# Substitutions in a minibinder against corrinoid adenosyltransferase

The binder covers a surface of bacterial corrinoid adenosyltransferase formed by two loops and the neighbouring helices. Each loop offers an aromatic side chain near basic ones, while the helices present acidic, basic and hydrophobic groups.

Target sequence: MPKIYTGTGDGGETGLFGGGRVPKDHARVEAYGSLDEVNSALGLLASHLDRDLAGVVQAMQHTLFDIGAELATPGPGRVPPVDAGAVAVLERLIDGWEAELEPLRTFILPGGNHVAALCHLARSLARRAERRTVTLARAESVNPEILRYLNRLSDCLFVLARLLNRRAGIADVRWEGRQK

Starting binder, 93 residues: SDVDNLTEDDLEKAIFAYRKAKEQRIGPEDIARATVQFLASEGKSPDQIKHLLRRLVVYLKENGEDPADIEALKRLLANAKELYRIYYDFDNQ

The predicted pose of the binder on its target:
Amino acid sequence: MPKIYTGTGDGGETGLFGGGRVPKDHARVEAYGSLDEVNSALGLLASHLDRDLAGVVQAMQHTLFDIGAELATPGPGRVPPVDAGAVAVLERLIDGWEAELEPLRTFILPGGNHVAALCHLARSLARRAERRTVTLARAESVNPEILRYLNRLSDCLFVLARLLNRRAGIADVRWEGRQK
Amino acid sequence: SDVDNLTEDDLEKAIFAYRKAKEQRIGPEDIARATVQFLASEGKSPDQIKHLLRRLVVYLKENGEDPADIEALKRLLANAKELYRIYYDFDNQ
């Protein structure tokens, strides 16, 4: 039986899909590595959701996996690029969910129902992944639909976190400001 | 005047409130209100807040921020009674 570990990453380098090797902290590796963090958080979130919402979140996970493969594969034609259809799905979710919500008039804290808190955590990781991808895009060509997707995903998860509180009958946690 | 006591750190508080409001998807009409409330919570007087909002408008224009947000701030600045109402209603929430 082959060993689970290979040791090829022990020197602080990793492979790209196209066959090159780079330091693990290279901007491209940072970008797609941060998507793994988002996907882990989305997996945790989905485990607390009903079947329908879990399926929606898992579709996001599939899209993020595909984006990760695209980022790991510099050069045209090696993997199918994510397109505007992926962003459009998120926009339809946002619009549909916001119809169940009252507009915010004041700041909120991430929290409320524990599932909403997990969703806010996933959102913060999506925002971190976006920053890493922007850093890469300054140095190398990146499909602009990836950046649009990550930006919209952050919006989508914010709305979902509010929806999770709403449907649980729990208020969003309002920021009350400093006293006096 | 207490406006003379304002520092660049105070402008950064106004910028922070604006950015937080954008992150939370607070619309232009409520961004100005939320910014006033935050600055009030930081101990700023109505005159100080008015000055900081003017400076925030300049900052947002220079950084190419959403014109709808800029116009909402300018509308609030042009309506001192509304700004004072927001300020004093903050303590009654």

All structures here, and the effect of every substitution, are inferred from computational predictions rather than measured.

At the start, binder Lys20, Ala21, Gln24, Ile26 and Ala34 surround target Phe107, and binder Phe38 rests against target Trp175. Salt bridges link binder Glu23, Arg25, Asp30 and Glu42 to the target. Each variant is built on the best design so far, called the current lead.

## Glu23 to Asp

Judged against the starting design, Glu23 to Asp confers essentially no change in predicted binding. In the binder's first helix, Glu23 makes a backbone hydrogen bond to target Arg123 and a salt bridge with target Arg127. The shorter Asp keeps both, trading packing against Arg127 for a salt bridge with Arg123. Either acid seems to suit this basic patch, and Glu23 stays.

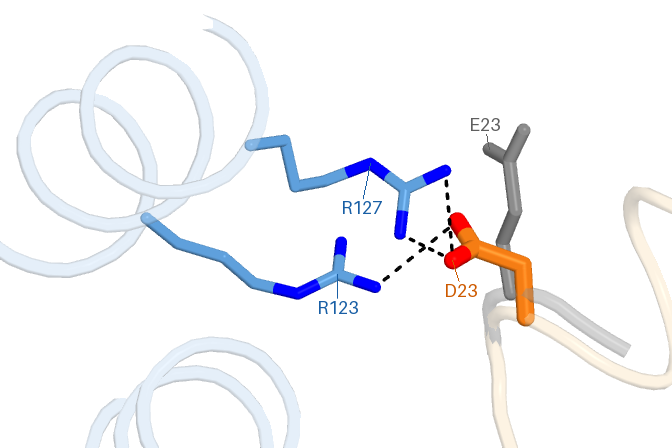
Glu23 to Asp beside target Arg123 and Arg127, with the old side chain gray, the new one orange and target residues blue. Throughout, dashed lines are the polar contacts of just the one model drawn; the text follows the consensus of the predictions, so the two can differ.

## Ile26 to Met

The binding prediction for Ile26 to Met is a gain. From the loop after the binder's first helix, both side chains lie against target Thr106 and Phe107. The partners are unchanged, but flexible, unbranched Met may fit them more comfortably. This variant becomes the current lead.

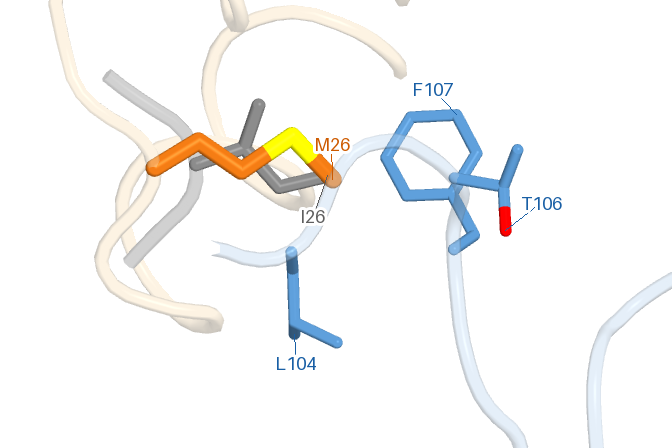
Ile26 to Met with target Leu104, Thr106 and Phe107.

## Gln24 to Phe and Arg25 to Ile

Together, Gln24 to Phe and Arg25 to Ile are predicted to be strongly detrimental to binding. Phe keeps the packing of Gln24 and reaches target Leu104, but cannot reproduce its hydrogen bond to the backbone of target Ile108. In the adjoining loop, Ile gives up the salt bridges from Arg25 to target Glu98 and Asp155. Either polar loss could be responsible, and neither substitution is kept.

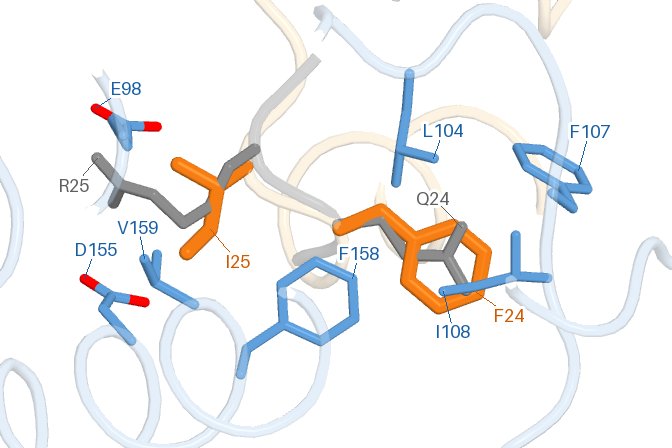
Gln24 to Phe and Arg25 to Ile among target Glu98, Phe107, Ile108, Asp155 and Phe158.

## Ala17 to Met

Compared with the current lead, Ala17 to Met confers diminished predicted binding. Ala17, in the first helix, only grazes target Phe107, whereas Met presses against both that ring and target Trp175. Added contact need not help, perhaps because space here is tight. Ala17 stays.

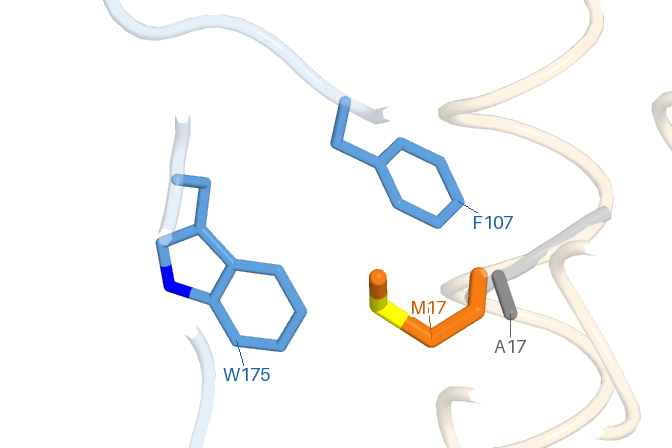
Ala17 to Met with target Phe107 and Trp175.

## Asn92 to Gln

For Asn92 to Gln, the computed result is no appreciable change in binding. Neither amide, in the binder's fifth helix, keeps up any contact with the target, so the extra methylene presumably matters little. The current lead stands.

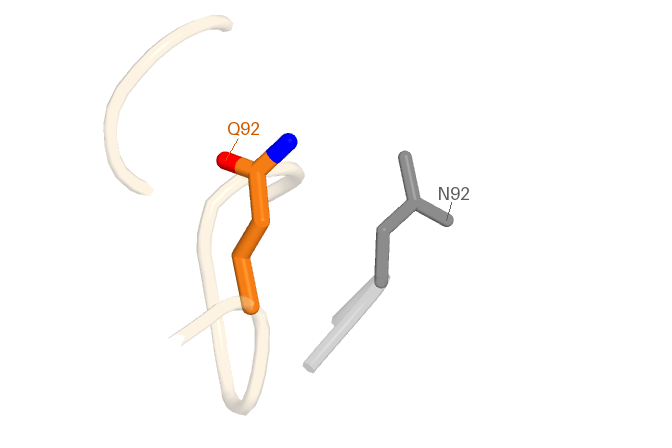
Asn92 to Gln, with the old binder laid onto the new pose and no target residue near enough to draw.

## Lys20 to Gln and Lys61 to Glu

Lys20 to Gln with Lys61 to Glu is expected to be neutral for binding. Gln20 leans on target Phe107 as Lys did, suggesting that this contact needs no positive charge. Position 61, in the binder's third helix, has no lasting target partner with either charge. Both lysines remain.

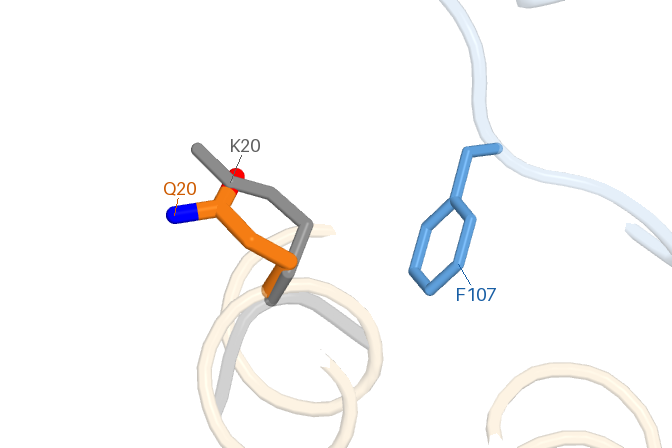
Lys20 to Gln beside target Phe107.

## Asp30 to Asn and Ala34 to Gly

Judged against the current lead, Asp30 to Asn with Ala34 to Gly confers improved predicted binding. Both lie in the second helix. In the lead's model, Asp30 only skims target Pro103, Leu104 and Arg105. Asn, whose amide can donate a hydrogen bond, makes one to the Leu104 backbone and settles against Arg105. Gly34 gives up most of alanine's contact with target Phe107.

Elsewhere, binder Arg33 gains a hydrogen bond to the backbone of target Arg105, and binder Ser41 meets target Trp175. The two substitutions cannot be credited separately, and both are carried forward.

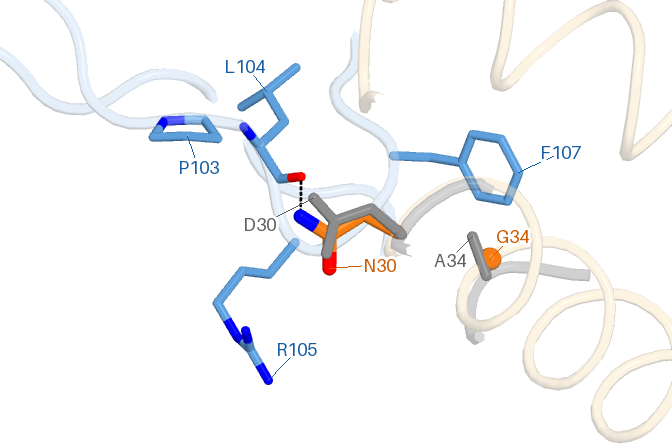
Asp30 to Asn and Ala34 to Gly with target Pro103, Leu104, Arg105 and Phe107.

## Ser41 to Trp

The prediction for Ser41 to Trp is about the same binding. Ser41, in the second helix, touches target Trp175, and the large indole extends this contact to target Gly177 and Arg178. However, binder Glu42 loses its salt bridge with Arg178, which may offset the added packing. Ser41 is retained.

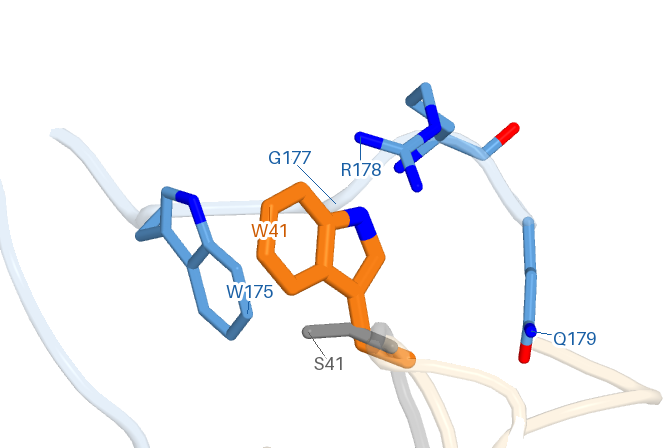
Ser41 to Trp with target Trp175, Gly177, Arg178 and Gln179.

## Ser41 to Trp and Gly43 to Tyr

Combining Ser41 to Trp with Gly43 to Tyr is predicted to be highly detrimental to binding. Trp41 keeps the contact with target Trp175, adds target Gly177 and makes a backbone hydrogen bond to target Lys180. Binder loop position 43 has no stable target contact before or after. Since Trp41 alone is neutral, the loss points to Tyr43 or the combination. The contacts do not explain it, though the loop may need glycine's backbone freedom. The pair is dropped.

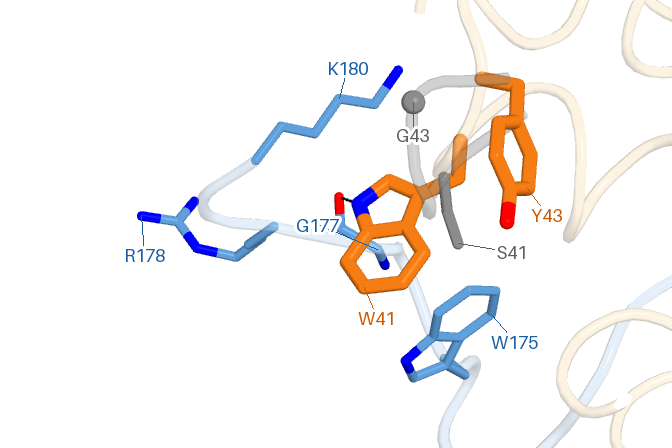
Ser41 to Trp and Gly43 to Tyr with target Trp175, Gly177, Arg178 and Lys180.

## Asp91 to Leu

Relative to the current lead, Asp91 to Leu confers improved modelled binding. Both residues, in the fifth helix, merely brush target Gln179, so the effect appears indirect. Binder Gln37 gains a hydrogen bond to the backbone of target Arg105 as binder Arg33 loses its own, and the backbone of binder Gln93 bonds to target Lys180. Leu91 joins the current lead.

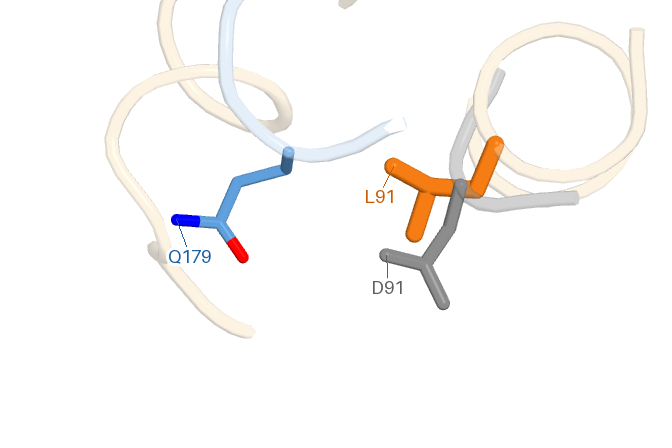
Asp91 to Leu near target Gln179.

## Asn30 to Tyr

The computed outcome for Asn30 to Tyr is a large loss of binding. Tyr still rests on target Arg105 and now hydrogen bonds to it, but the bond to the backbone of target Leu104 disappears. Binder Arg33 also withdraws from Arg105, and binder Arg25 loses its packing against target Asp155. A compact amide seems to suit this loop better than a bulky ring, and Asn30 stays.

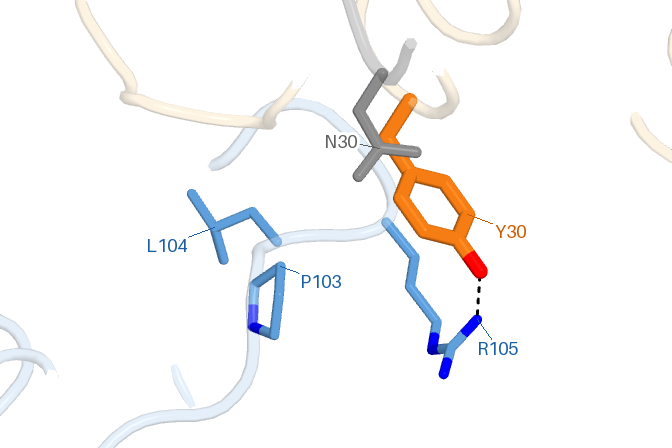
Asn30 to Tyr with target Pro103, Leu104 and Arg105.

## Ala40 to Tyr

Ala40 to Tyr is expected to be detrimental to binding. This second-helix position scarcely reaches target Gln179 with either residue. Yet binder Phe90 shifts from target Trp175 to Gln179, binder Ser41 also leaves Trp175, and binder Gln37 loses its bond to the backbone of target Arg105. The ring may displace its neighbours, and it is not kept.

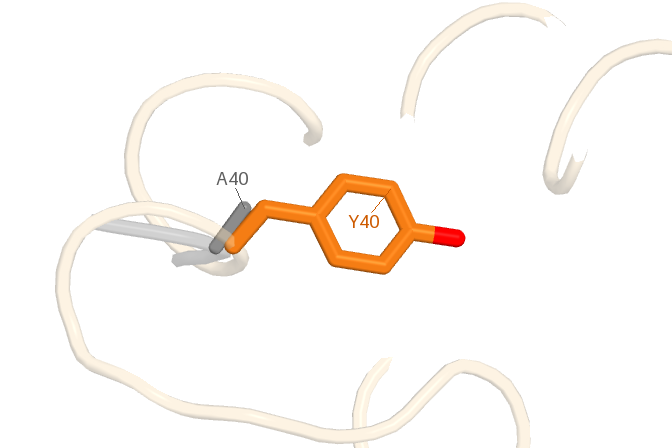
Ala40 to Tyr, with no target residue near enough to draw.

## Ala17 to Leu

Against the current lead, Ala17 to Leu confers greatly diminished predicted binding. Leu makes fuller contact with target Phe107 than Ala does, but binder Gln37 loses its hydrogen bonds to target Arg105 and Thr106, and binder Arg33 no longer lies against Arg105. As with Met, extra bulk here may disturb how the binder sits. Ala17 remains.

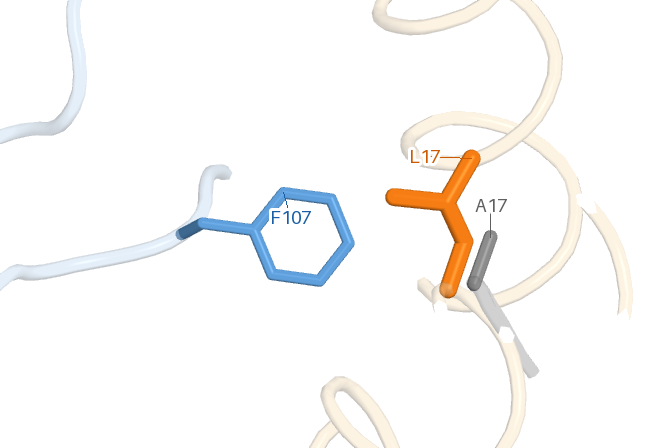
Ala17 to Leu beside target Phe107.

## Met26 to Leu and Gln93 to Asp

The binding prediction for Met26 to Leu with Gln93 to Asp is a large loss. Leu26 keeps target Thr106 but exchanges target Phe107 for Leu104. At the binder's C terminus, Asp93 forms a salt bridge with target Lys180 in place of packing and a backbone hydrogen bond. Binder Arg33 and Gln37 also lose contacts with target Arg105. Leaving Phe107 is a plausible cause, but neither substitution is tested alone. Both are dropped.

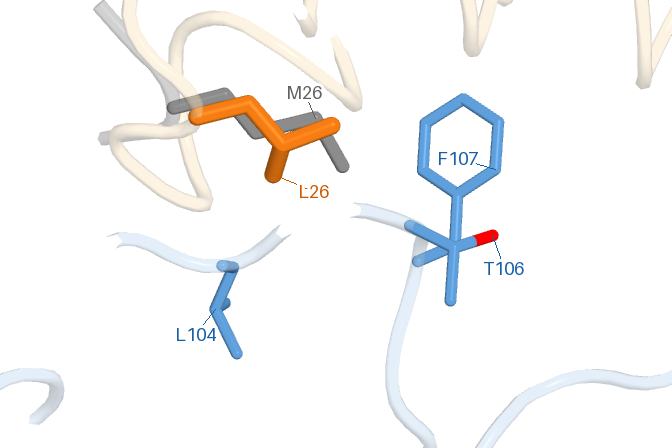
Met26 to Leu with target Leu104, Thr106 and Phe107.

## Gln24 to Val

Gln24 to Val is predicted to be severely detrimental to binding. Gln24 lies against target Phe107 and Phe158 while hydrogen bonding to the backbone of target Ile108. With Val, the binder cannot be placed reliably, so its contacts are unknown. Like Phe earlier, Val has no side-chain group to make that bond, which suggests the amide matters. Gln24 stays.

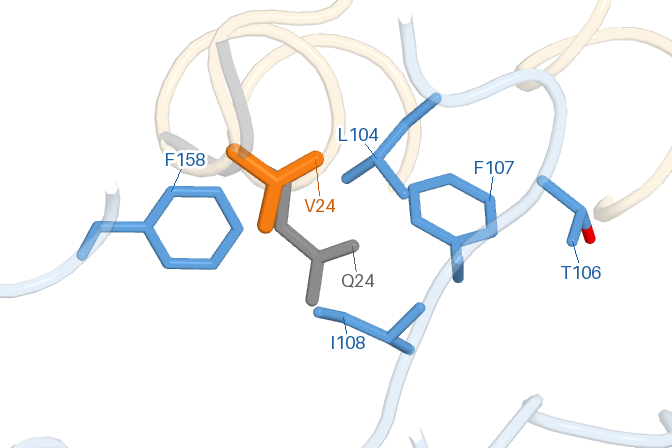
Gln24 to Val with target Leu104, Thr106, Phe107, Ile108 and Phe158.

## The final design

The best design overall carries Ile26 to Met, Asp30 to Asn, Ala34 to Gly and Asp91 to Leu. Its predicted binding is far better than that of the start, and its interface is modelled with confidence.

Final sequence: SDVDNLTEDDLEKAIFAYRKAKEQRMGPENIARGTVQFLASEGKSPDQIKHLLRRLVVYLKENGEDPADIEALKRLLANAKELYRIYYDFLNQ

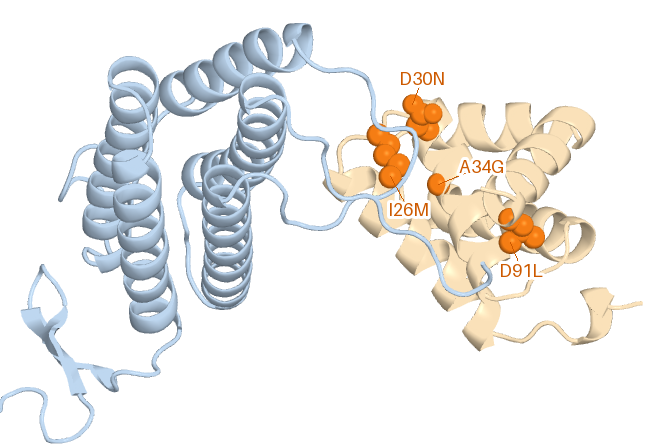
The final complex, with the target pale blue, the binder pale orange and side chains that differ from the start as orange spheres.

## What this target wants from a binder

The predictions favor enclosing target Phe107 with binder Lys20, Ala21, Gln24 and a flexible Met26. They also favor amides that bond to the backbone of the same target loop: binder Gln24, Asn30 and Gln37 reach target Ile108, Leu104 and Arg105, respectively. The gain with Asn30 is seen only alongside Gly34.

Around this core, the favored binder matches charges, with an acid at 23 for target Arg127, Arg25 for target Glu98 and Asp155, and Glu42 for target Arg178. Binder Phe38, Ser41 and Phe90 cover target Trp175, and Leu is preferred to Asp at binder position 91 despite little direct contact.

The predictions argue against enlarging binder Ala17, placing Tyr at 30 or 40, pairing Tyr43 with Trp41 or Leu26 with Asp93, and making Gln24 hydrophobic, alone or together with Arg25. On this surface, they generally reward preserving the hydrogen bonds to the target's backbone over adding bulk.